# Mutating a minibinder against a DinB-like domain-containing protein

The target was a DinB-like domain-containing protein: MEQRDKDRLLSNLKSLPNELEDLLKDLDEQTLRWRPIPNKWSVKEIMCHLRDMEQLAYLARYRRILTEDNPQLANVDQDRIAFESDYINQDANAALKEFKQLRRETIQTLGATPTEVWSRSGTHETDGPLTVEQLVVRQIKGNDLNHLVQMKDIVRLKMPW

Starting minibinder: DDYFDLDEFDADDEEQRDFLRELLSRLDESAREELLRFLREQRRRNPGASSSEAVQQAIIEFFYDIDSDNQEIILDVVEEFRKR

The two are predicted to dock like this:
Amino acid sequence: MEQRDKDRLLSNLKSLPNELEDLLKDLDEQTLRWRPIPNKWSVKEIMCHLRDMEQLAYLARYRRILTEDNPQLANVDQDRIAFESDYINQDANAALKEFKQLRRETIQTLGATPTEVWSRSGTHETDGPLTVEQLVVRQIKGNDLNHLVQMKDIVRLKMPW
Amino acid sequence: DDYFDLDEFDADDEEQRDFLRELLSRLDESAREELLRFLREQRRRNPGASSSEAVQQAIIEFFYDIDSDNQEIILDVVEEFRKR
Repeated sequence: MEQRDKDRLLSNLKSLPNELEDLLKDLDEQTLRWRPIPNKWSVKEIMCHLRDMEQLAYLARYRRILTEDNPQLANVDQDRIAFESDYINQDANAALKEFKQLRRETIQTLGATPTEVWSRSGTHETDGPLTVEQLVVRQIKGNDLNHLVQMKDIVRLKMPW
Repeated sequence: DDYFDLDEFDADDEEQRDFLRELLSRLDESAREELLRFLREQRRRNPGASSSEAVQQAIIEFFYDIDSDNQEIILDVVEEFRKR
């Protein structure tokens, strides 16, 4: 990968915290807690999920790949974490603040890492070998964009009556 | 042709009736028939639910079952009614 590619990926990672802040800033608690269907997450629950995945599914994995030779990357049990953490009763803005701090650490860790080192890999329990670059692309396209769209749809779908 | 029997779905709220009428008018025939199916199914599953809650639930379930073009139609109509 070229330095230009690294810079673009870092820029994409930097954009999500501001977009989440803009989305959440005018939402009341009723909207934050609203589950569009009983078995789907509210905006608050997705925000808490993003915070936990930043720590457990991304930052922790980057740190391991950068310090260990081909570490085994276990699946993160998202359903158990959500159940045990009781997301619906947490504070969405506190979760956003924690997410922003973790994302800064992710960006600092990756930014300090030379481009040639982004080819280092770990072995993902389900998907096999994944490089740092591949995980970053997954974080941007699979995690960040999908959940941002999901949250925006919930806010837009909430009917006024 | 444009007739939708909203009494079948127990939509007592005038704003909600106007919303359903507008939404159904913008959807193509296939999507309209699917929305009507969701409305009937929600009524069967929850005969004791308030009409407003049952209609809202059906529209939300329909939203998560359709393609993105139809999803945007629903979101546009919701936004228009929010601005009223």

All structures and binding effects here were computed, not measured.

## Candidate 1: E72Y+I74F+R82K

These mutations sat in binder helix 4, where E72 formed a salt bridge with target R156, I74 grazed target L157, and R82 hydrogen-bonded to the target backbone at V155, R156 and K158. Given E72Y+I74F+R82K, the model expected weaker binding than for the starting design, which remained the current lead.

K82 kept the backbone bonds and F74 reached target L157 and M159, but Y72 lost the salt bridge, and binder I59 and I60 lost contact with those same hydrophobic residues. The new ring may have displaced existing packing.

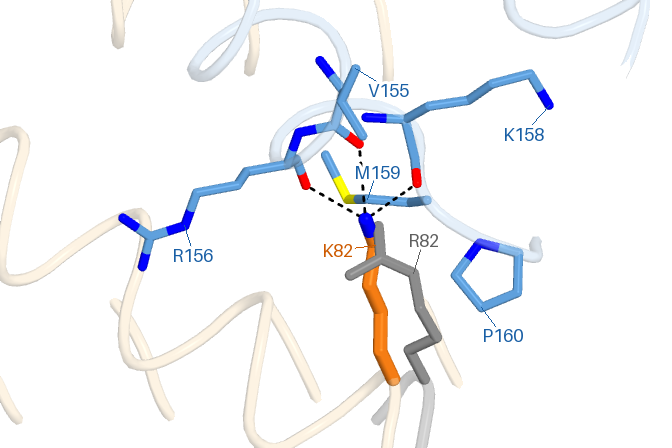
R82K beside target V155, R156 and K158, with the old side chain gray, the new one orange and target residues blue. Each close-up shows one of several predicted models, with close polar atoms joined by dashes; some don't hold up in repeat predictions, and the text doesn't count them.

## Candidate 2: E15D+F19Y+I59P

Binder E15 and F19, in helix 1, rested against target W161, while I59 in helix 3 touched target M159. The predicted verdict on E15D+F19Y+I59P was a large loss.

No reliable complex emerged. Proline lacks the backbone NH needed for helical hydrogen bonding, so a disrupted helix 3 was my first suspect.

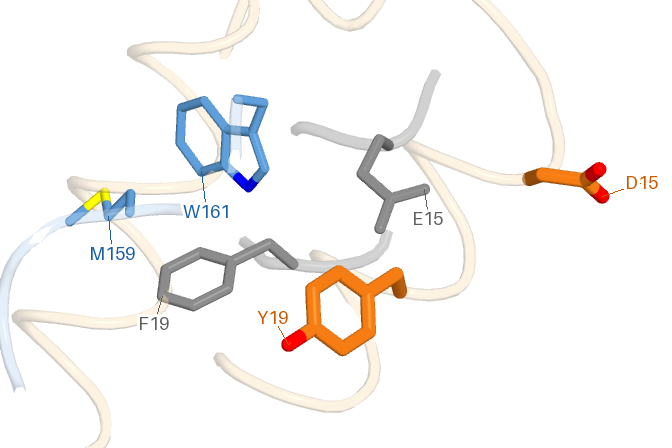
F19Y and E15D overlaid on the earlier pose, near target M159 and W161.

## Candidate 3: E15I+F63Y+L75Q+V78F

Binder E15 touched target W161, F63 touched D153 and L157, L75 touched R156 and L157, and V78 touched M159. Placed in the current lead, the four mutations seemed strongly unfavorable to modelled binding.

I15 stayed on target W161, and Y63 and Q75 both hydrogen-bonded to target D153. However, position 75 gave up its packing, and binder positions 56, 59 and 78 all left target M159. The new bonds probably could not repay that lost burial.

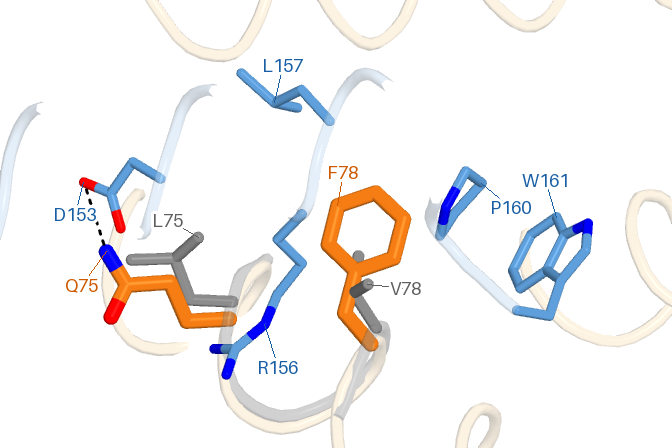
V78F and L75Q near target D153, R156, L157 and W161, with the old binder overlaid on the new pose.

## Candidate 4: Q56M+I74V+D76G

Binder Q56 lay against target M159, whereas I74 and D76 only brushed target L157 and R156, respectively. Once Q56M+I74V+D76G was in the sequence, predicted affinity was lower.

M56 hardly reached target M159, V74 stayed peripheral and G76 made no lasting contact. Binder E79 gained a salt bridge to target R156, but poorer packing and a helix-loosening glycine may have outweighed it.

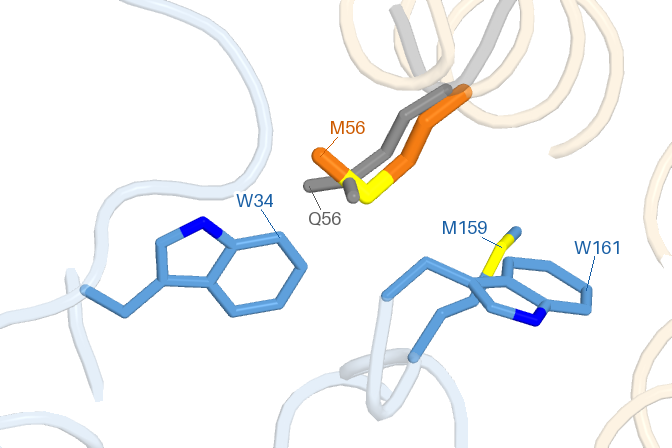
Q56M with target W34, M159 and W161.

## Candidate 5: E15Y+I60T+F63Y

Binder I60, in helix 3, spanned target W34, P36, I37 and L157; E15 met target W161, and F63 met target D153 and L157. Next to the current lead, E15Y+I60T+F63Y was predicted to bind worse.

Y15 added target P160 and Y63 hydrogen-bonded to target D153, but T60 lost target W34, which binder Q56 picked up. Threonine was plausibly too small and polar for this hydrophobic patch.

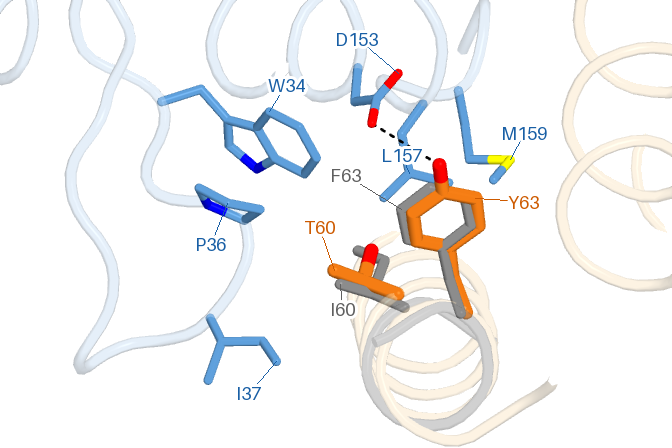
I60T and F63Y against target W34, P36, I37, D153 and L157.

## Candidate 6: Q16E+S52L+F81W+R82E

Binder Q16 contacted target W161, S52 and F81 skimmed target W161 and P160 respectively, and R82 held the target backbone. With these four replaced, computed affinity fell.

E16 let go, while L52 and W81 only grazed target W161. E82 touched target P160 but lost the backbone bonds. Carbonyls at the end of a helix suit a positive hydrogen-bond donor, so the charge reversal likely hurt.

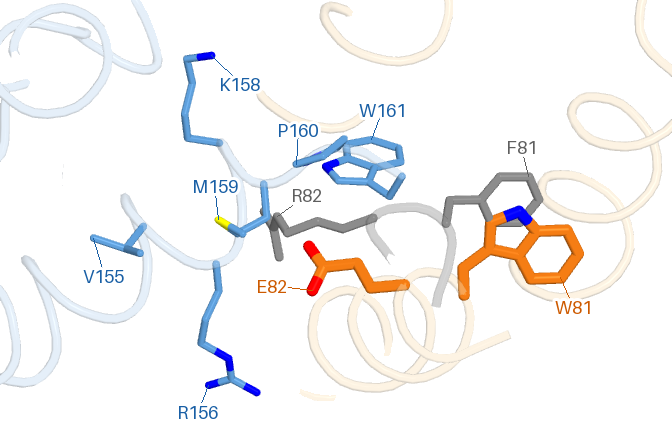
R82E and F81W near target V155, R156, K158, P160 and W161.

## Candidate 7: F19G+I60N+F63Y

Binder F19 covered target W161, I60 filled the patch around target P36, and F63 lay on target D153 and L157. Given F19G+I60N+F63Y, the model expected greatly diminished binding.

N60 hydrogen-bonded to the backbone of target P36 and Y63 to target D153, but N60 lost target I37 and G19 scarcely reached target W161. Trading nonpolar surface for hydrogen bonds again looked costly, perhaps because polar groups must first shed water.

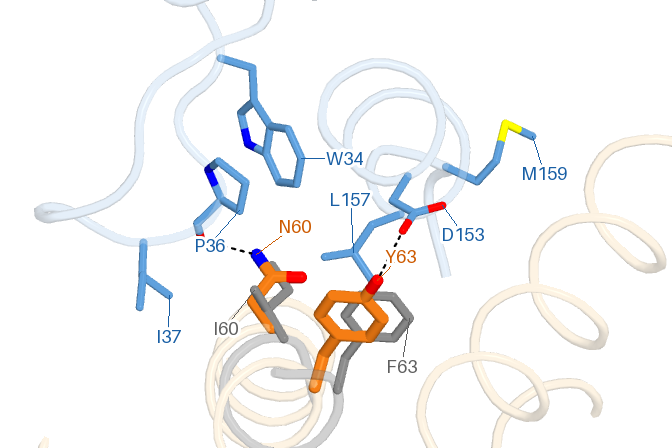
I60N and F63Y with target W34, P36, D153 and L157.

## Candidate 8: Q56N+E61K+V78I+R82Y

Binder Q56 and V78 both touched target M159, E61 brushed target I37, and R82 bonded to the target backbone. The computed verdict on these four mutations was a heavy loss.

The binder could not be placed with confidence, so contacts offered no explanation. Removing the positive donor at position 82 was one possible cause.

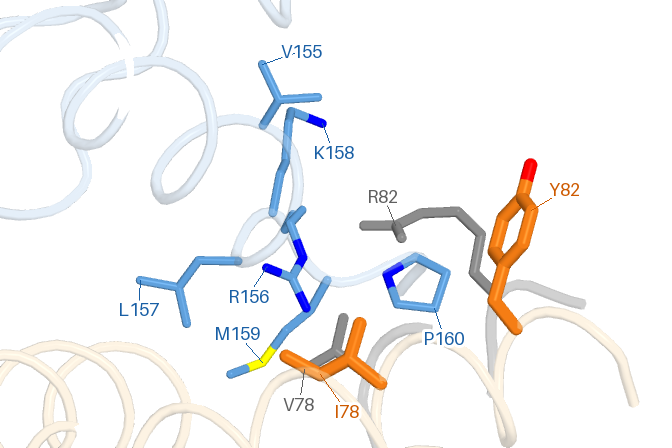
R82Y and V78I overlaid on the earlier pose, beside target V155 through P160.

## Candidate 9: I60E+E72D+L75E

Binder I60 and L75 shared target L157, and E72 paired with target R156. In the current lead, I60E+E72D+L75E appeared highly unfavorable to predicted binding.

No trustworthy pose resulted. Putting carboxylates at two hydrophobic interface positions probably made them too expensive to bury.

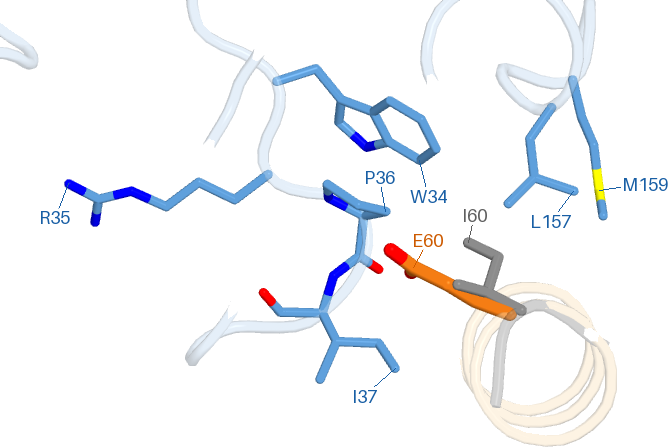
I60E overlaid on the earlier pose, among target W34, P36, I37 and L157.

## Candidate 10: I60M+E72D+R82A

Binder I60 sat on the patch around target P36, while E72 and R82 held the side chain and backbone of target R156. Once I60M+E72D+R82A was introduced, expected affinity was much lower.

M60 lost target I37, and neither D72 nor A82 kept a stable contact, although binder E79 took up target R156. Aspartate was probably too short, and alanine's side chain could donate no hydrogen bonds.

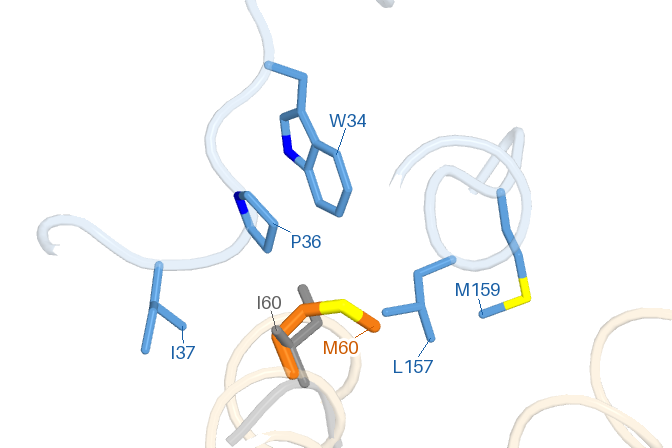
I60M beside target W34, P36, I37 and L157.

## Candidate 11: Y64N+L75Y+V78G

Binder Y64, in helix 3, lay across target P36, I37, K40 and L157; L75 met target R156 and L157, and V78 met target M159. Compared with the current lead, Y64N+L75Y+V78G was modelled to bind far worse.

Its placement was uncertain. Shrinking positions 64 and 78 likely removed much of the packing, and tyrosine may have crowded position 75.

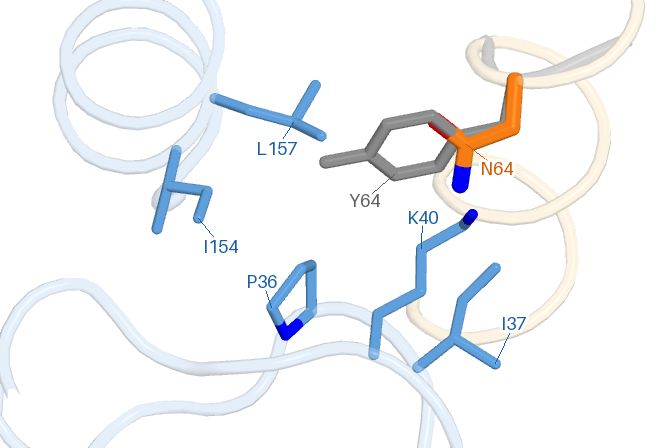
Y64N overlaid on the earlier pose, near target P36, I37, K40 and L157.

## Candidate 12: Q16K+I59F+Y64F+E72M

Binder Q16 touched target W161, I59 touched M159, Y64 covered the loop around I37, and E72 paired with R156. With these four mutations, predicted affinity dropped sharply.

There was no dependable complex to inspect. Crowding by F59 and removal of the charge at 72 were reasonable guesses, but neither was isolated.

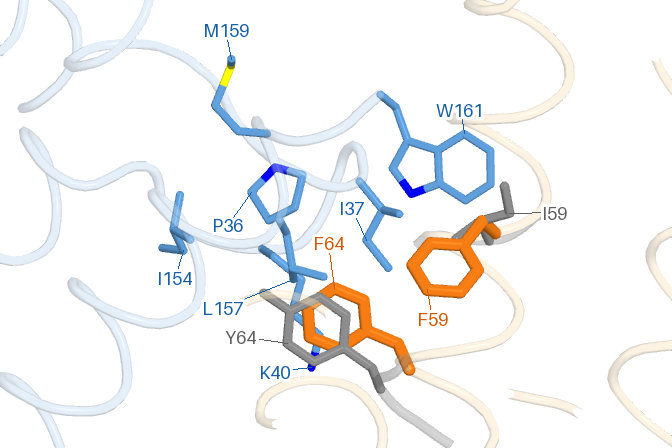
Y64F and I59F with target P36, I37, K40, L157 and M159.

## Candidate 13: F19M+Q56N+Y64F+D76E

Binder F19 met target W161, Q56 met M159, Y64 covered the loop around I37, and D76 skimmed R156. Given F19M+Q56N+Y64F+D76E, the model expected essentially unaltered binding, and the current lead stayed.

M19, N56 and F64 preserved the old packing, N56 added a bond to the backbone of target W161, and E76 held no contact. This suggested that the ring at 64 mattered more than its hydroxyl, and that Y64F alone had not sunk candidate 12.

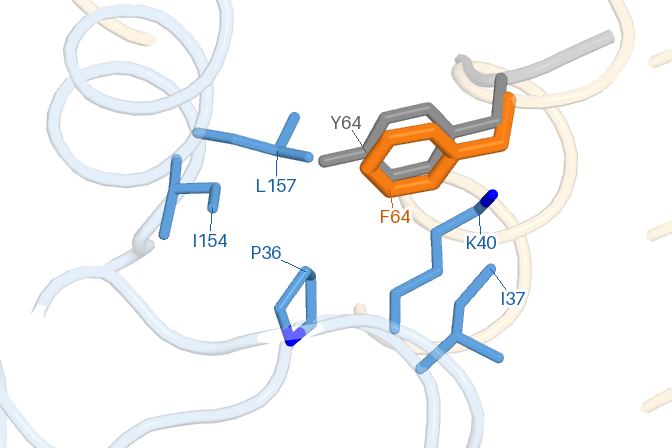
Y64F against target P36, I37, K40 and L157.

## Candidate 14: I60L+V78I+R82K

Binder I60 contacted target W34, P36, I37 and L157, V78 contacted target M159, and R82 bonded to the target backbone. The predicted verdict on I60L+V78I+R82K was a gain, making it the current lead.

L60 exchanged target I37 for M159, I78 added target L157, and K82 kept the backbone bonds while touching target P160. Positions 60 and 78 now each bridged target L157 and M159, probably improving the fit without changing the chemistry. No single mutation could be credited.

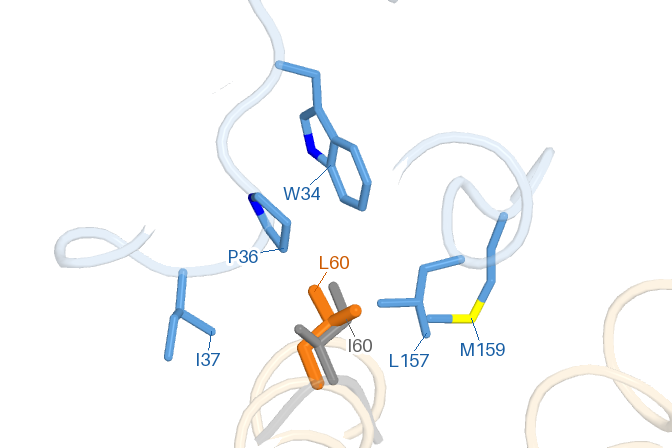
I60L among target W34, P36, I37, L157 and M159.

## Candidate 15: S30D+S52N+Q57R

Binder S30 in helix 2 and S52 in helix 3 had no lasting target contact, and Q57 only brushed target P36, I37 and P38. In the current lead, S30D+S52N+Q57R seemed inconsequential for computed binding and was not kept.

None of the new side chains engaged the target, consistent with these positions being peripheral.

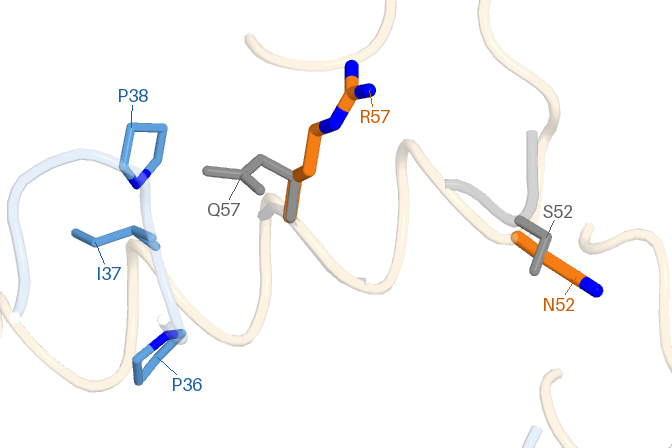
Q57R and S52N with target P36, I37 and P38.

## Candidate 16: E15P+L60W+F63L+E79R

Binder E15 grazed target W161, L60 and F63 shared target L157, and E79 formed a salt bridge with target R156. Once all four mutations were in, predicted affinity was far lower.

No convincing pose was found. Proline could have distorted helix 1, tryptophan could have overfilled position 60, and R79 would have faced a like charge.

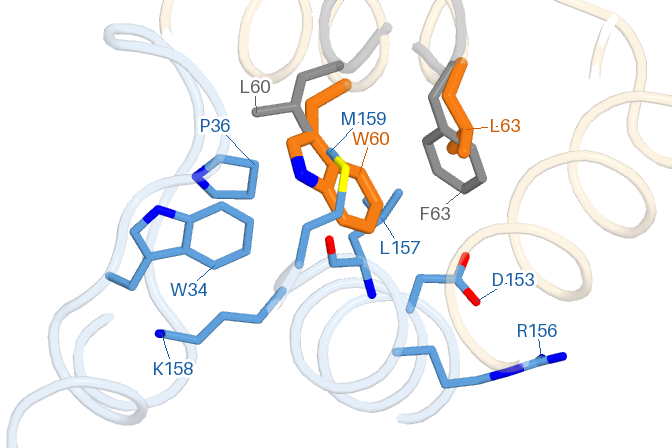
L60W and F63L overlaid on the earlier pose, near target W34, P36, D153 and L157.

## Candidate 17: E15W+L60F+Y64W

Binder E15 lightly touched target W161, while L60 and Y64 both reached from target P36 to L157. Beside the current lead, E15W+L60F+Y64W was expected to bind much worse.

W15 settled on target W161, but F60 and W64 both lost target P36, and F60 also lost target M159. The larger rings apparently fitted this surface poorly.

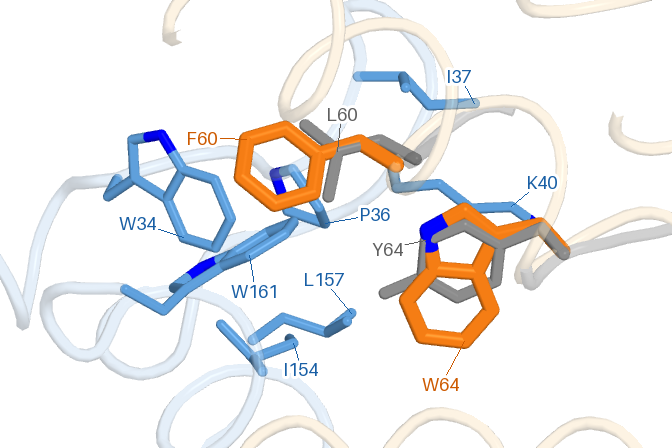
Y64W and L60F with target W34, P36, I37, K40 and L157.

## Candidate 18: E15K+Q56D+V77L+E79D

Binder E15 skimmed target W161, Q56 rested on target M159, V77 had no stable contact, and E79 paired with target R156. Through E15K+Q56D+V77L+E79D, modelled affinity rose, and this became the current lead.

Binder K15 and D13 now lay against target W161, and D56 hydrogen-bonded to it while retaining target M159. D79 kept the salt bridge, and L77 stayed off the interface. A better grip on target W161 was the likeliest explanation, though the mutations were not separated.

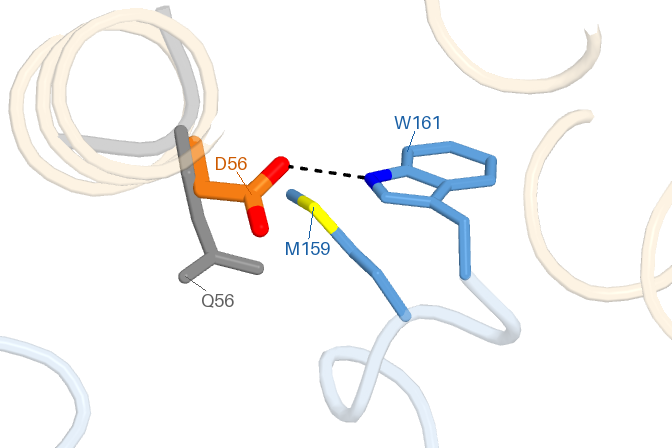
Q56D beside target M159 and W161.

## What the predictions favored

The best design was candidate 18, carrying E15K+Q56D+I60L+V77L+V78I+E79D+R82K: DDYFDLDEFDADDEKQRDFLRELLSRLDESAREELLRFLREQRRRNPGASSSEAVDQAILEFFYDIDSDNQEIILDLIDEFKKR

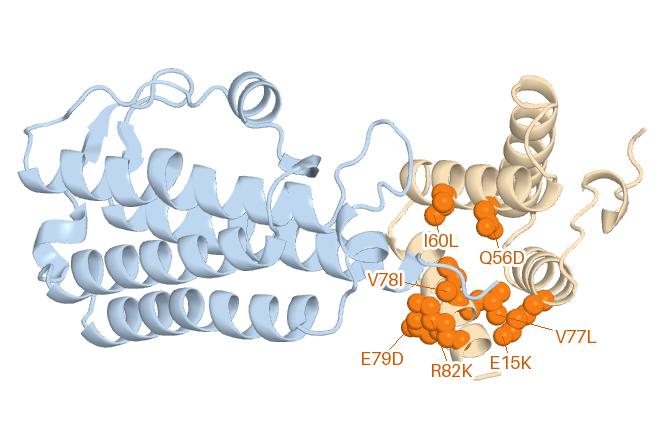
The final complex, with the target pale blue, the binder pale orange and side chains changed from the start as orange spheres.

Its confidently predicted interface centered on binder I59, L60, F63, Y64, L75 and I78, which covered target L157, M159 and the loop containing W34, P36 and I37. The predictions favored medium-sized aliphatic side chains at 59, 60, 75 and 78, phenylalanine at 63, and tyrosine or phenylalanine at 64.

Around that core, they favored acids at binder 72, 76 and 79 facing target R156, and lysine or arginine at 82 for the backbone of target V155, R156 and K158. Target W161 was best enclosed by binder D13, K15, Q16, F19 and F81, with a hydrogen bond from D56.

Because mutations always came in groups, the warnings were inferences: avoid polar or oversized replacements in the core, proline or glycine in the interface helices, and removing or reversing the charges at 72, 79 and 82. New hydrogen bonds accompanied a predicted gain only when the hydrophobic packing survived.